# Fitting an antibody Fv to a Nonomuraea acyl carrier protein

The starting design was an antibody Fv, made of a VH and a VL domain, modelled against an acyl carrier protein from an unclassified Nonomuraea. All structures and binding outcomes here were computed, not measured.

Target sequence: MTDDQITDVLRGHCARVLGVSPAQIGPHTDLREELDADSLDFAELHAVVEDEWGTFADDRLQRVRTVADMAAVIRRHLTAVGG

Starting design: VH: QVQLVQSGAEVKKPGSSVKVSCKASGGSISRSRISWVRQAPGQGLEWMGWIFAAYDATNYAQKFQGRVIITADESSNTAYMELNSLKSEDTAVYYCAKRLRIYDSDSPYSHYGTLDIWGQGTMVTVSS VL: DIVLTQTPLSLPVSLGDQASISCRSSQSLLGFLGSARLHWYLQKPGQSPKLLIYKVSNRASGVPDRFSGSGSGTDFTLKISRVEAEDLGVYFCSQRLLGHKITFGAGTKLELK

The two are predicted to dock like this:
């Protein structure tokens, strides 16, 4: 998948989890401060990311704040597992 | 110390509308979801929907879709719930409520969003 | 939509009794999110609901340790080891769903015999 495709998939999932429009989520939108995300929201997103791109070894996804941050974690993961 | 204070009780006729207000103090309503929950006499709680004022975004329970309108006025820090085409079964106490941090463990990963701050409730009676 | 079914709807007790209230979900809440999404509220007469137990088993601030929550999957239980007068009221289970939607059980009224 391209970086744009990863970001678009993530925006769609964030929008569904948070109940807002994908248009309201930019790559640098702070999900906690701007969209009122909490630990349950990040746990839902973690599960979705693992369904899409495989299991991660640690909890780095739960410390991210933006879609761009999540995309970076995913790209690093895919590179590490042989991609 | 976030508090939610609601408007007073109302008596309405069938077919009319009601608009209940919920004023917040101790925090802005702009970047948090304000939910509305009702309770008919002797019955359980029903979630009606929420508003996220910063984005003018709403989410309504299917049962109320088409009859409920939830709005907010950021300048007065007040949310509103309007219910149209009232019937006698709409007689209930209407609450506004919001997530604040629930009583925690000390970990950010234990902060699951649930309604922790509730208004005092507004009795709406629909009768002929 | 997920339906939460509480049993019993009415639970008559004497003070000092143990009490047990069940909440069953129409879909499994199992998984790393499932058990974390089930909460309990107590509504005393004439009051707004108050959070009692969050994430299945965690007591909210000021909640006595005679209250305990348990369960997983579709079946959840709230227990009171020794009922006191201040525990009387209606107990609701609740779940937050995707899109920050919320559902409640129908409630269980804990009342004196």
């Amino acid at each position: 998948m391209t970086d744009d495709q990863i970001t678009d998939v993530l925006r769609g999932h964030c929008a569904r989890v948070l109940g807002v429009s994908p248009a309201q989520i930019g790559p640098h939108t702070d999900l906690r401060e701007e969209l009122d995300a909490d630990s349950l929201d990040f746990a839902e997103l973690h599960a979705v990311v693992e369904d899409e791109w495989g299991t991660f070894a640690d909890d780095r996804l739960q410390r991210v704040r933006t879609v761009a941050d999540m995309a970076a974690v995913i790209r690093r993961h895919l590179t590490a597992v042989g991609g | 110390q976030v508090q939610l204070v609601q408007s007073g009780a109302e008596v309405k006729k069938p077919g009319s509308s009601v608009k209940v207000s919920c004023k917040a103090s101790g925090g802005s309503i702009s970047r948090s979801r304000i939910s509305w929950v009702r309770q008919a006499p002797g019955q359980g709680l029903e979630w009606m929907g929420w508003i996220f004022a910063a984005y003018d975004a709403t989410n309504y329970a299917q049962k109320f879709q088409g009859r409920v309108i939830i709005t907010a006025d950021e300048s007065s820090n007040t949310a509103y719930m309007e219910l149209n085409s009232l019937k006698s079964e709409d007689t209930a106490v209407y609450y506004c409520a919001k997530r604040l941090r629930i009583y925690d463990s000390d970990s950010p990963y234990s902060h699951y969003g649930t309604l922790d701050i509730w208004g005092q409730g507004t009795m709406v009676t629909v009768s002929s | 939509d997920i339906v939460l079914t509480q049993t019993p709807l009415s639970l008559p007790v004497s003070l000092g009794d143990q009490a047990s209230i069940s909440c069953r979900s129409s879909q499994s809440l199992l998984g790393f999110l499932g058990s974390a999404r089930l909460h309990w509220y107590l509504q005393k007469p004439g009051q707004s609901p108050k959070l009692l137990i969050y994430k299945v088993s965690n007591r909210a601030s000021g909640v006595p340790d005679r209250f305990s929550g348990s369960g997983s999957g579709t079946d959840f239980t709230l227990k009171i080891s020794r009922v006191e007068a201040e525990d009387l009221g209606v107990y609701f289970c609740s779940q937050r769903l995707l899109g920050h939607k919320i559902t409640f059980g129908a409630g269980t009224k804990l009342e004196l015999k």

Numbering runs sequentially along each chain rather than following an antibody convention. Binder residues carry a VH or VL label, and the rest belong to the target.

The Fv sat over an acidic loop and its flanking helices. VH R33 formed a salt bridge with D36, VH R99 with D36 and D38, VL R96 with D38 and D41, and VL R37 with E44. VH F52 and VH Y55 lay against L35, while CDR-L3 reached R16, V17 and L18.

## 1. VH 111, VH 113 and VL 36

The first candidate combined H to F at position 111 and G to S at position 113 in CDR-H3 with A to L at position 36 in CDR-L1. It was predicted to bind more tightly than the start.

Where histidine had only grazed the target, VH F111 packed against R32, A37 and D38 and made backbone hydrogen bonds with S39. The VH S113 backbone bonded to D38, and VL L36 reached L40, which alanine had not steadily touched. No single replacement could be credited, and all three were carried forward.

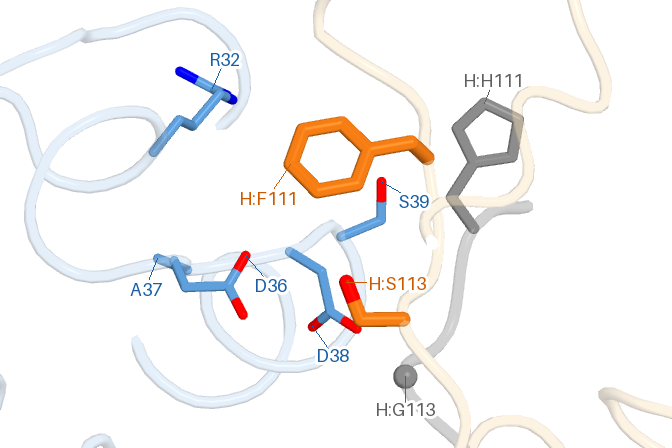
VH H to F at position 111 and G to S at position 113 beside R32 and D36 to S39, with old side chains gray, new ones orange and target residues blue. Here and below, any dashes link polar atoms that lie close in one sampled model; the description keeps to bonds found in a majority of the models.

## 2. VL 36

With L to Y at position 36 of VL, the candidate was predicted to bind more weakly than the best design so far. Leucine had packed against L40, whereas tyrosine hardly met it. A branched aliphatic side chain probably fitted this hydrophobic spot better than a long, rigid ring, and leucine stayed.

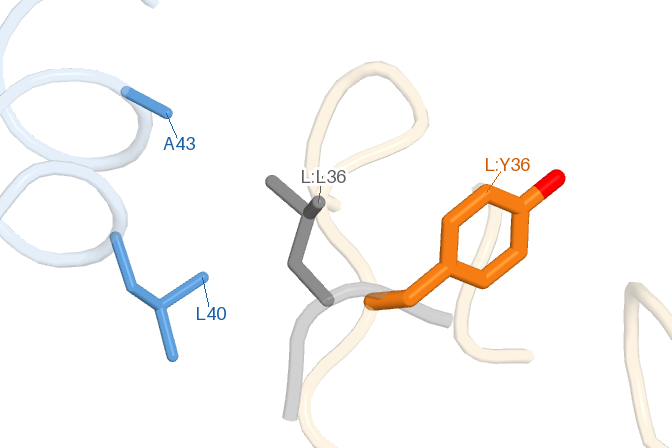
VL L to Y at position 36, with L40 and A43.

## 3. VH 52

Replacing F with L at position 52, in CDR-H2, gave a candidate predicted to bind more tightly. Phenylalanine had lain against L35 and D36, while leucine kept only L35. VH R33 gained backbone-mediated hydrogen bonds with D36, although VH Y55 and VH R101 lost some contacts. The smaller side chain may have freed room around the aspartate. This became the best design so far.

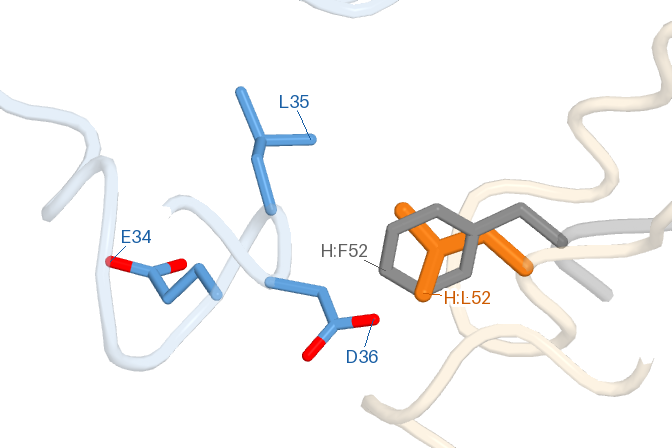
VH F to L at position 52, with E34, L35 and D36.

## 4. VL 37, 98 and 99

This candidate carried R to H at position 37 in CDR-L1, plus L to M at position 98 and G to S at position 99 in CDR-L3. It was predicted to bind far more weakly and was discarded.

Histidine kept the packing on L40 but lost the E44 salt bridge. Methionine gave up leucine's contact with R16 and V17, and serine bonded to D41 in place of glycine's backbone bond to V17. Any of these losses could have contributed.

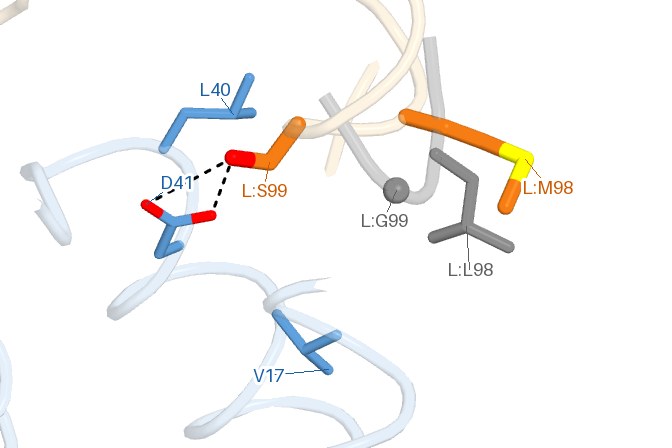
VL G to S at position 99 and L to M at position 98 near V17, L40 and D41, with the old binder laid onto the new pose.

## 5. VH 32, VH 33 and VL 99

Much weaker binding was predicted for S to N at position 32 and R to K at position 33 in CDR-H1, together with G to L at position 99 of VL. The candidate had no reliable modelled placement and was dropped.

VH S32 had scarcely touched D36, but VH R33 had paired with it and bonded to the backbone of L18, L35 and D36. Lysine cannot spread hydrogen bonds as widely, though the added bulk at VL 99, next to V17, was also a possible cause.

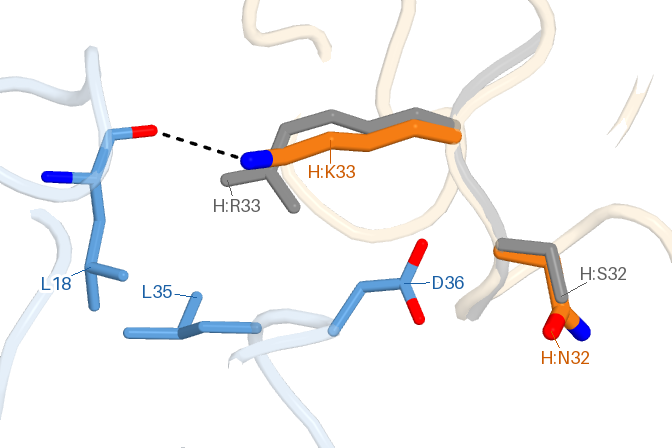
VH R to K at position 33 and S to N at position 32, with L18, L35 and D36.

## 6. VH 31

R to K at position 31, in CDR-H1, left predicted binding about the same. Both long, basic side chains rested against E34, so arginine's guanidinium group seemed unnecessary here. The replacement was not kept.

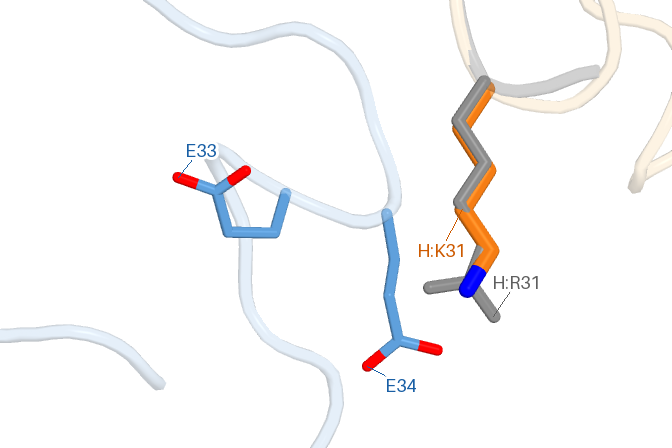
VH R to K at position 31, with E33 and E34.

## 7. VL 37

A candidate with R to Y at position 37 of VL was predicted to bind more weakly. Tyrosine still packed on L40 but, like histidine earlier, made no salt bridge with E44. Arginine was retained, and its likely advantage was a hydrocarbon stem for L40 joined to a charged tip for E44.

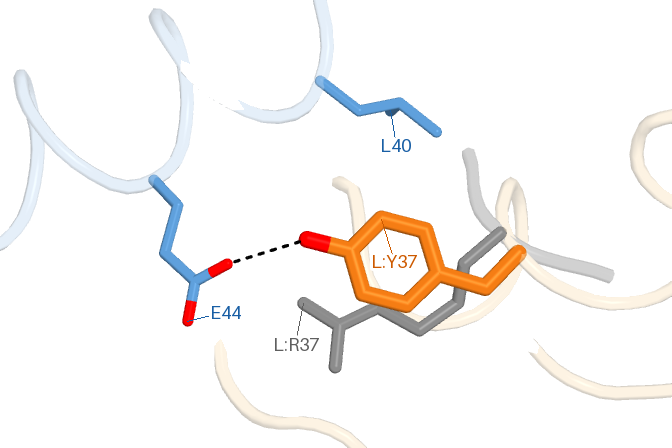
VL R to Y at position 37, with L40 and E44.

## 8. VH 99, VL 96 and VL 98

R to Y at position 99 in CDR-H3 was combined with R to Y at position 96 and L to K at position 98 in CDR-L3. The candidate was predicted to bind far more weakly and was set aside.

The neutral tyrosines lost the arginines' salt bridges to D36, D38 and D41. VL K98 paired with E44 but left V17. Removing positive charge from this acidic cluster plausibly outweighed the new pairing.

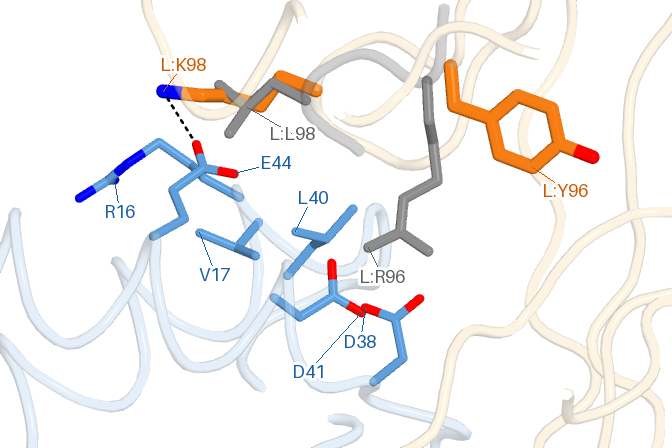
VL L to K at position 98 and R to Y at position 96, with R16, V17, D38, L40, D41 and E44.

## 9. VH 58

Predicted binding hardly moved with T to V at position 58, in CDR-H2. These similarly shaped residues both only brushed G19, so the hydroxyl apparently mattered little. Threonine stayed.

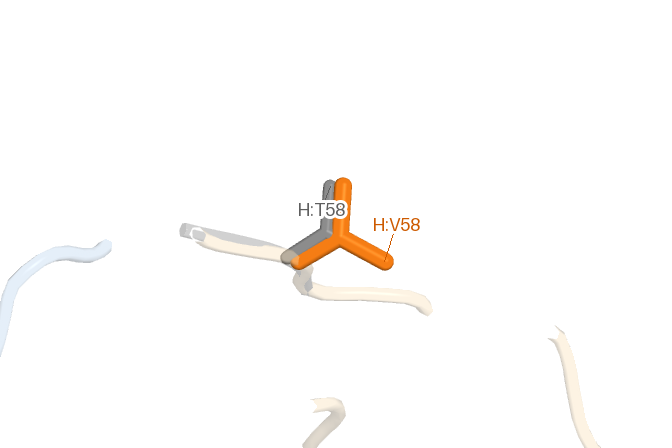
VH T to V at position 58, with no target residue near enough to draw.

## 10. VL 33

The candidate with L to V at position 33, in CDR-L1, was predicted to bind about as tightly as the best design so far. Leucine had packed on A43, and valine touched L40 and E44 as well. The wider contact brought no clear gain and was not adopted.

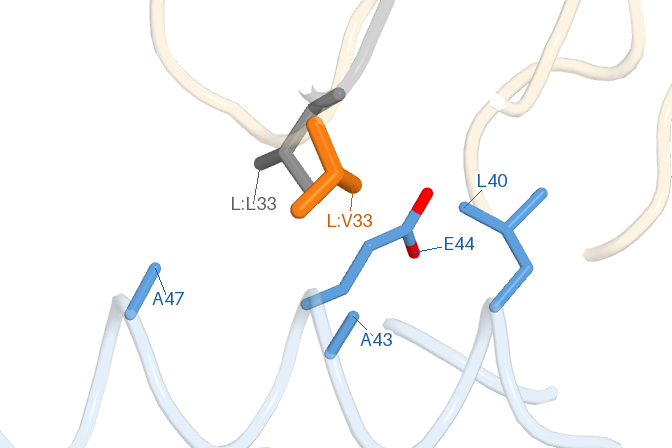
VL L to V at position 33, with L40, A43, E44 and A47.

## 11. VH 52, VH 110 and VL 99

Here L to F at position 52 and S to R at position 110 of VH accompanied G to Q at position 99 of VL. Predicted binding was far weaker, and none was kept.

Phenylalanine returned to D36 and VH R33 lost its backbone-mediated bonds there, reversing the gain of candidate 3. VH R110 in CDR-H3, like serine, only skimmed S39. VL Q99 kept the V17 bond and added packing on G19. The contacts did not fully explain so large a drop.

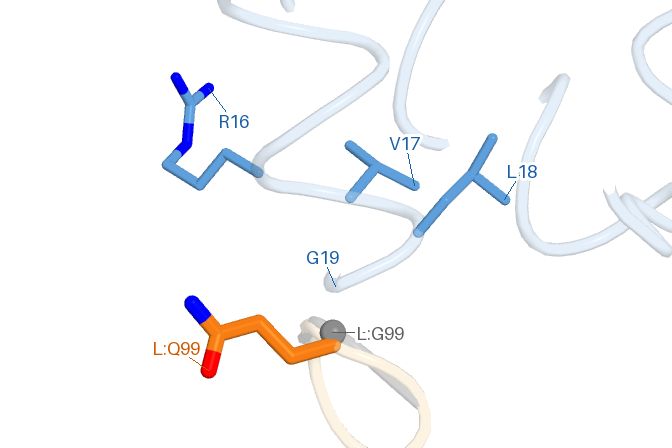
VL G to Q at position 99, with R16, V17, L18 and G19.

## 12. VH 57, VH 101 and VL 33

A to V at position 57 in CDR-H2, R to H at position 101 in CDR-H3 and L to S at position 33 of VL were together predicted to bind much more weakly. The candidate was discarded.

Valine packed on V20 and Q24, which alanine had grazed, and VL S33 kept A43 while adding a backbone bond to E44. The shorter, largely neutral histidine, however, lost arginine's salt bridge with E33 and its bond to the R32 backbone. That loss, or the accompanying shift in pose, may have outweighed the gains.

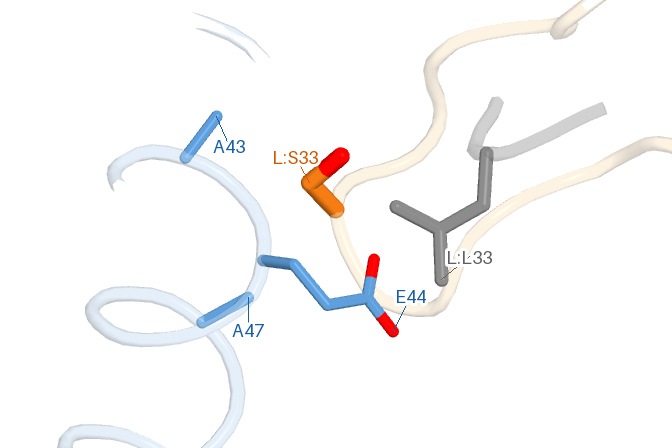
VL L to S at position 33 near A43, E44 and A47, with the old binder laid onto the new pose.

## 13. VH 56

D to L at position 56, in CDR-H2, made little difference to predicted binding. Neither residue did more than graze Q24, which probably explained why removing a charge had so little effect. Aspartate remained.

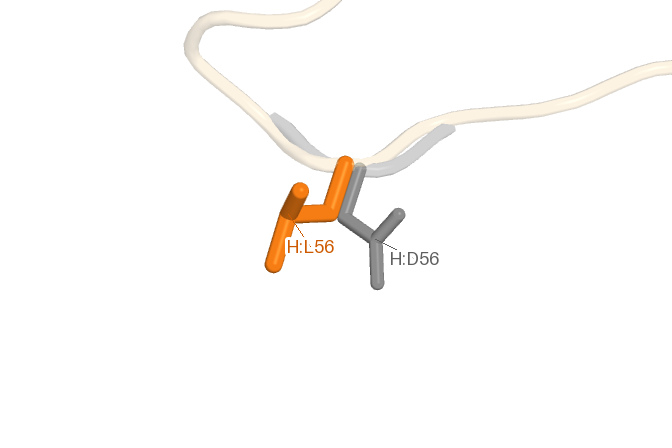
VH D to L at position 56, with no target residue within drawing range.

## 14. VH 55, VH 101 and VL 96

This candidate joined Y to R at position 55 and R to G at position 101 of VH with R to M at position 96 of VL. It was predicted to bind far more weakly and was dropped.

No dependable pose emerged, so its contacts could not be read. The replacements removed the ring that had lain on E34 and L35, along with the charges that had paired with E33, D38 and D41.

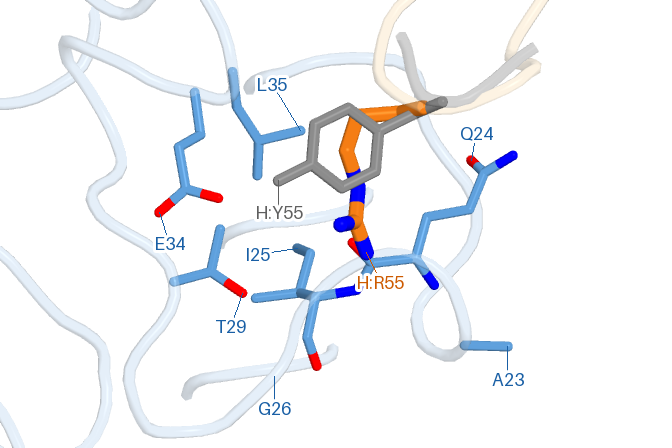
VH Y to R at position 55, laid onto the earlier design's pose, with A23 to G26, T29, E34 and L35.

## 15. VH 55

With only Y to N at position 55, in CDR-H2, predicted binding was essentially unchanged. Asparagine lost tyrosine's contacts with E34 but kept the backbone bond to Q24 and the packing on L35. The ring thus appeared dispensable, although tyrosine stayed.

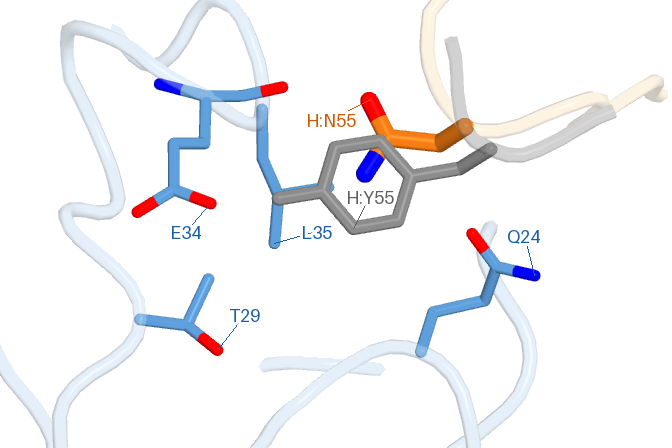
VH Y to N at position 55, with Q24, T29, E34 and L35.

## 16. VH 99

R to K at position 99 of VH was predicted to bind about equally well and was not carried forward. Arginine had formed salt bridges with D36 and D38, whereas lysine scarcely reached D36. The contacts did not explain this tolerance, though a retained positive charge near the acidic loop may have sufficed.

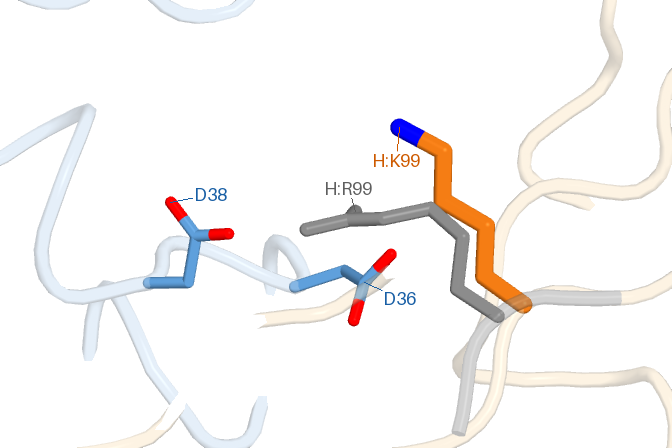
VH R to K at position 99, with D36 and D38.

## 17. VH 58, VH 111 and VL 96

Predicted binding fell sharply when T to K at position 58 and F to Q at position 111 of VH joined R to L at position 96 of VL. None was adopted.

VH K58 remained marginal beside G19. Glutamine preserved the backbone bonds with S39 but lost the ring's packing on R32. VL L96 made no steady contact where arginine had engaged D38, L40 and D41, making that loss a likely contributor.

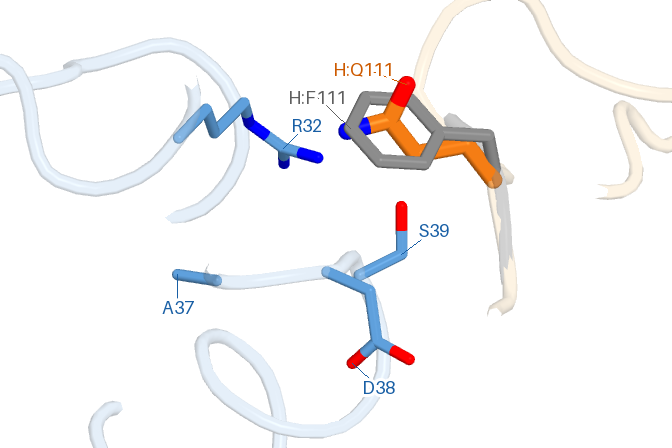
VH F to Q at position 111, with R32, A37, D38 and S39.

## The resulting design

Candidate 3 was the best overall, predicted to bind far more tightly than the start through a confidently modelled interface. It carried VH L52, VH F111, VH S113 and VL L36.

Final design: VH: QVQLVQSGAEVKKPGSSVKVSCKASGGSISRSRISWVRQAPGQGLEWMGWILAAYDATNYAQKFQGRVIITADESSNTAYMELNSLKSEDTAVYYCAKRLRIYDSDSPYSFYSTLDIWGQGTMVTVSS VL: DIVLTQTPLSLPVSLGDQASISCRSSQSLLGFLGSLRLHWYLQKPGQSPKLLIYKVSNRASGVPDRFSGSGSGTDFTLKISRVEAEDLGVYFCSQRLLGHKITFGAGTKLELK

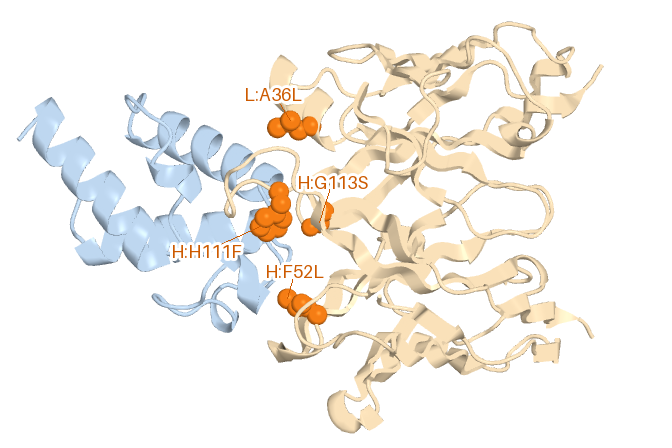
The whole final complex, with the target pale blue, the binder pale orange and side chains that differ from the start as orange spheres.

## What this target wants from a binder

The predictions favored positive charge facing the acidic surface: VH R33 at D36, VH R101 at E33, VL R96 at D38 and D41, VL R37 at E44, and arginine or lysine at VH 99. Only at VL 37 was the cost of losing the charge isolated. Replacements at VH 33, VH 101 and VL 96 always came with others, and always with far weaker predicted binding.

The exposed target leucines were best met by leucine, at VH 52 for L35 and VL 36 for L40. VH F111 and VH S113, introduced together with VL L36, supplied packing and backbone bonds around D38 and S39, while VL L98 and VL G99 held V17. VH 31, 55, 56 and 58 and VL 33 each tolerated a single replacement without gain.

The predictions argued against aromatic rings at VH 52 and VL 36, against stripping charge from the central arginines and, less certainly, against enlarging VL G99.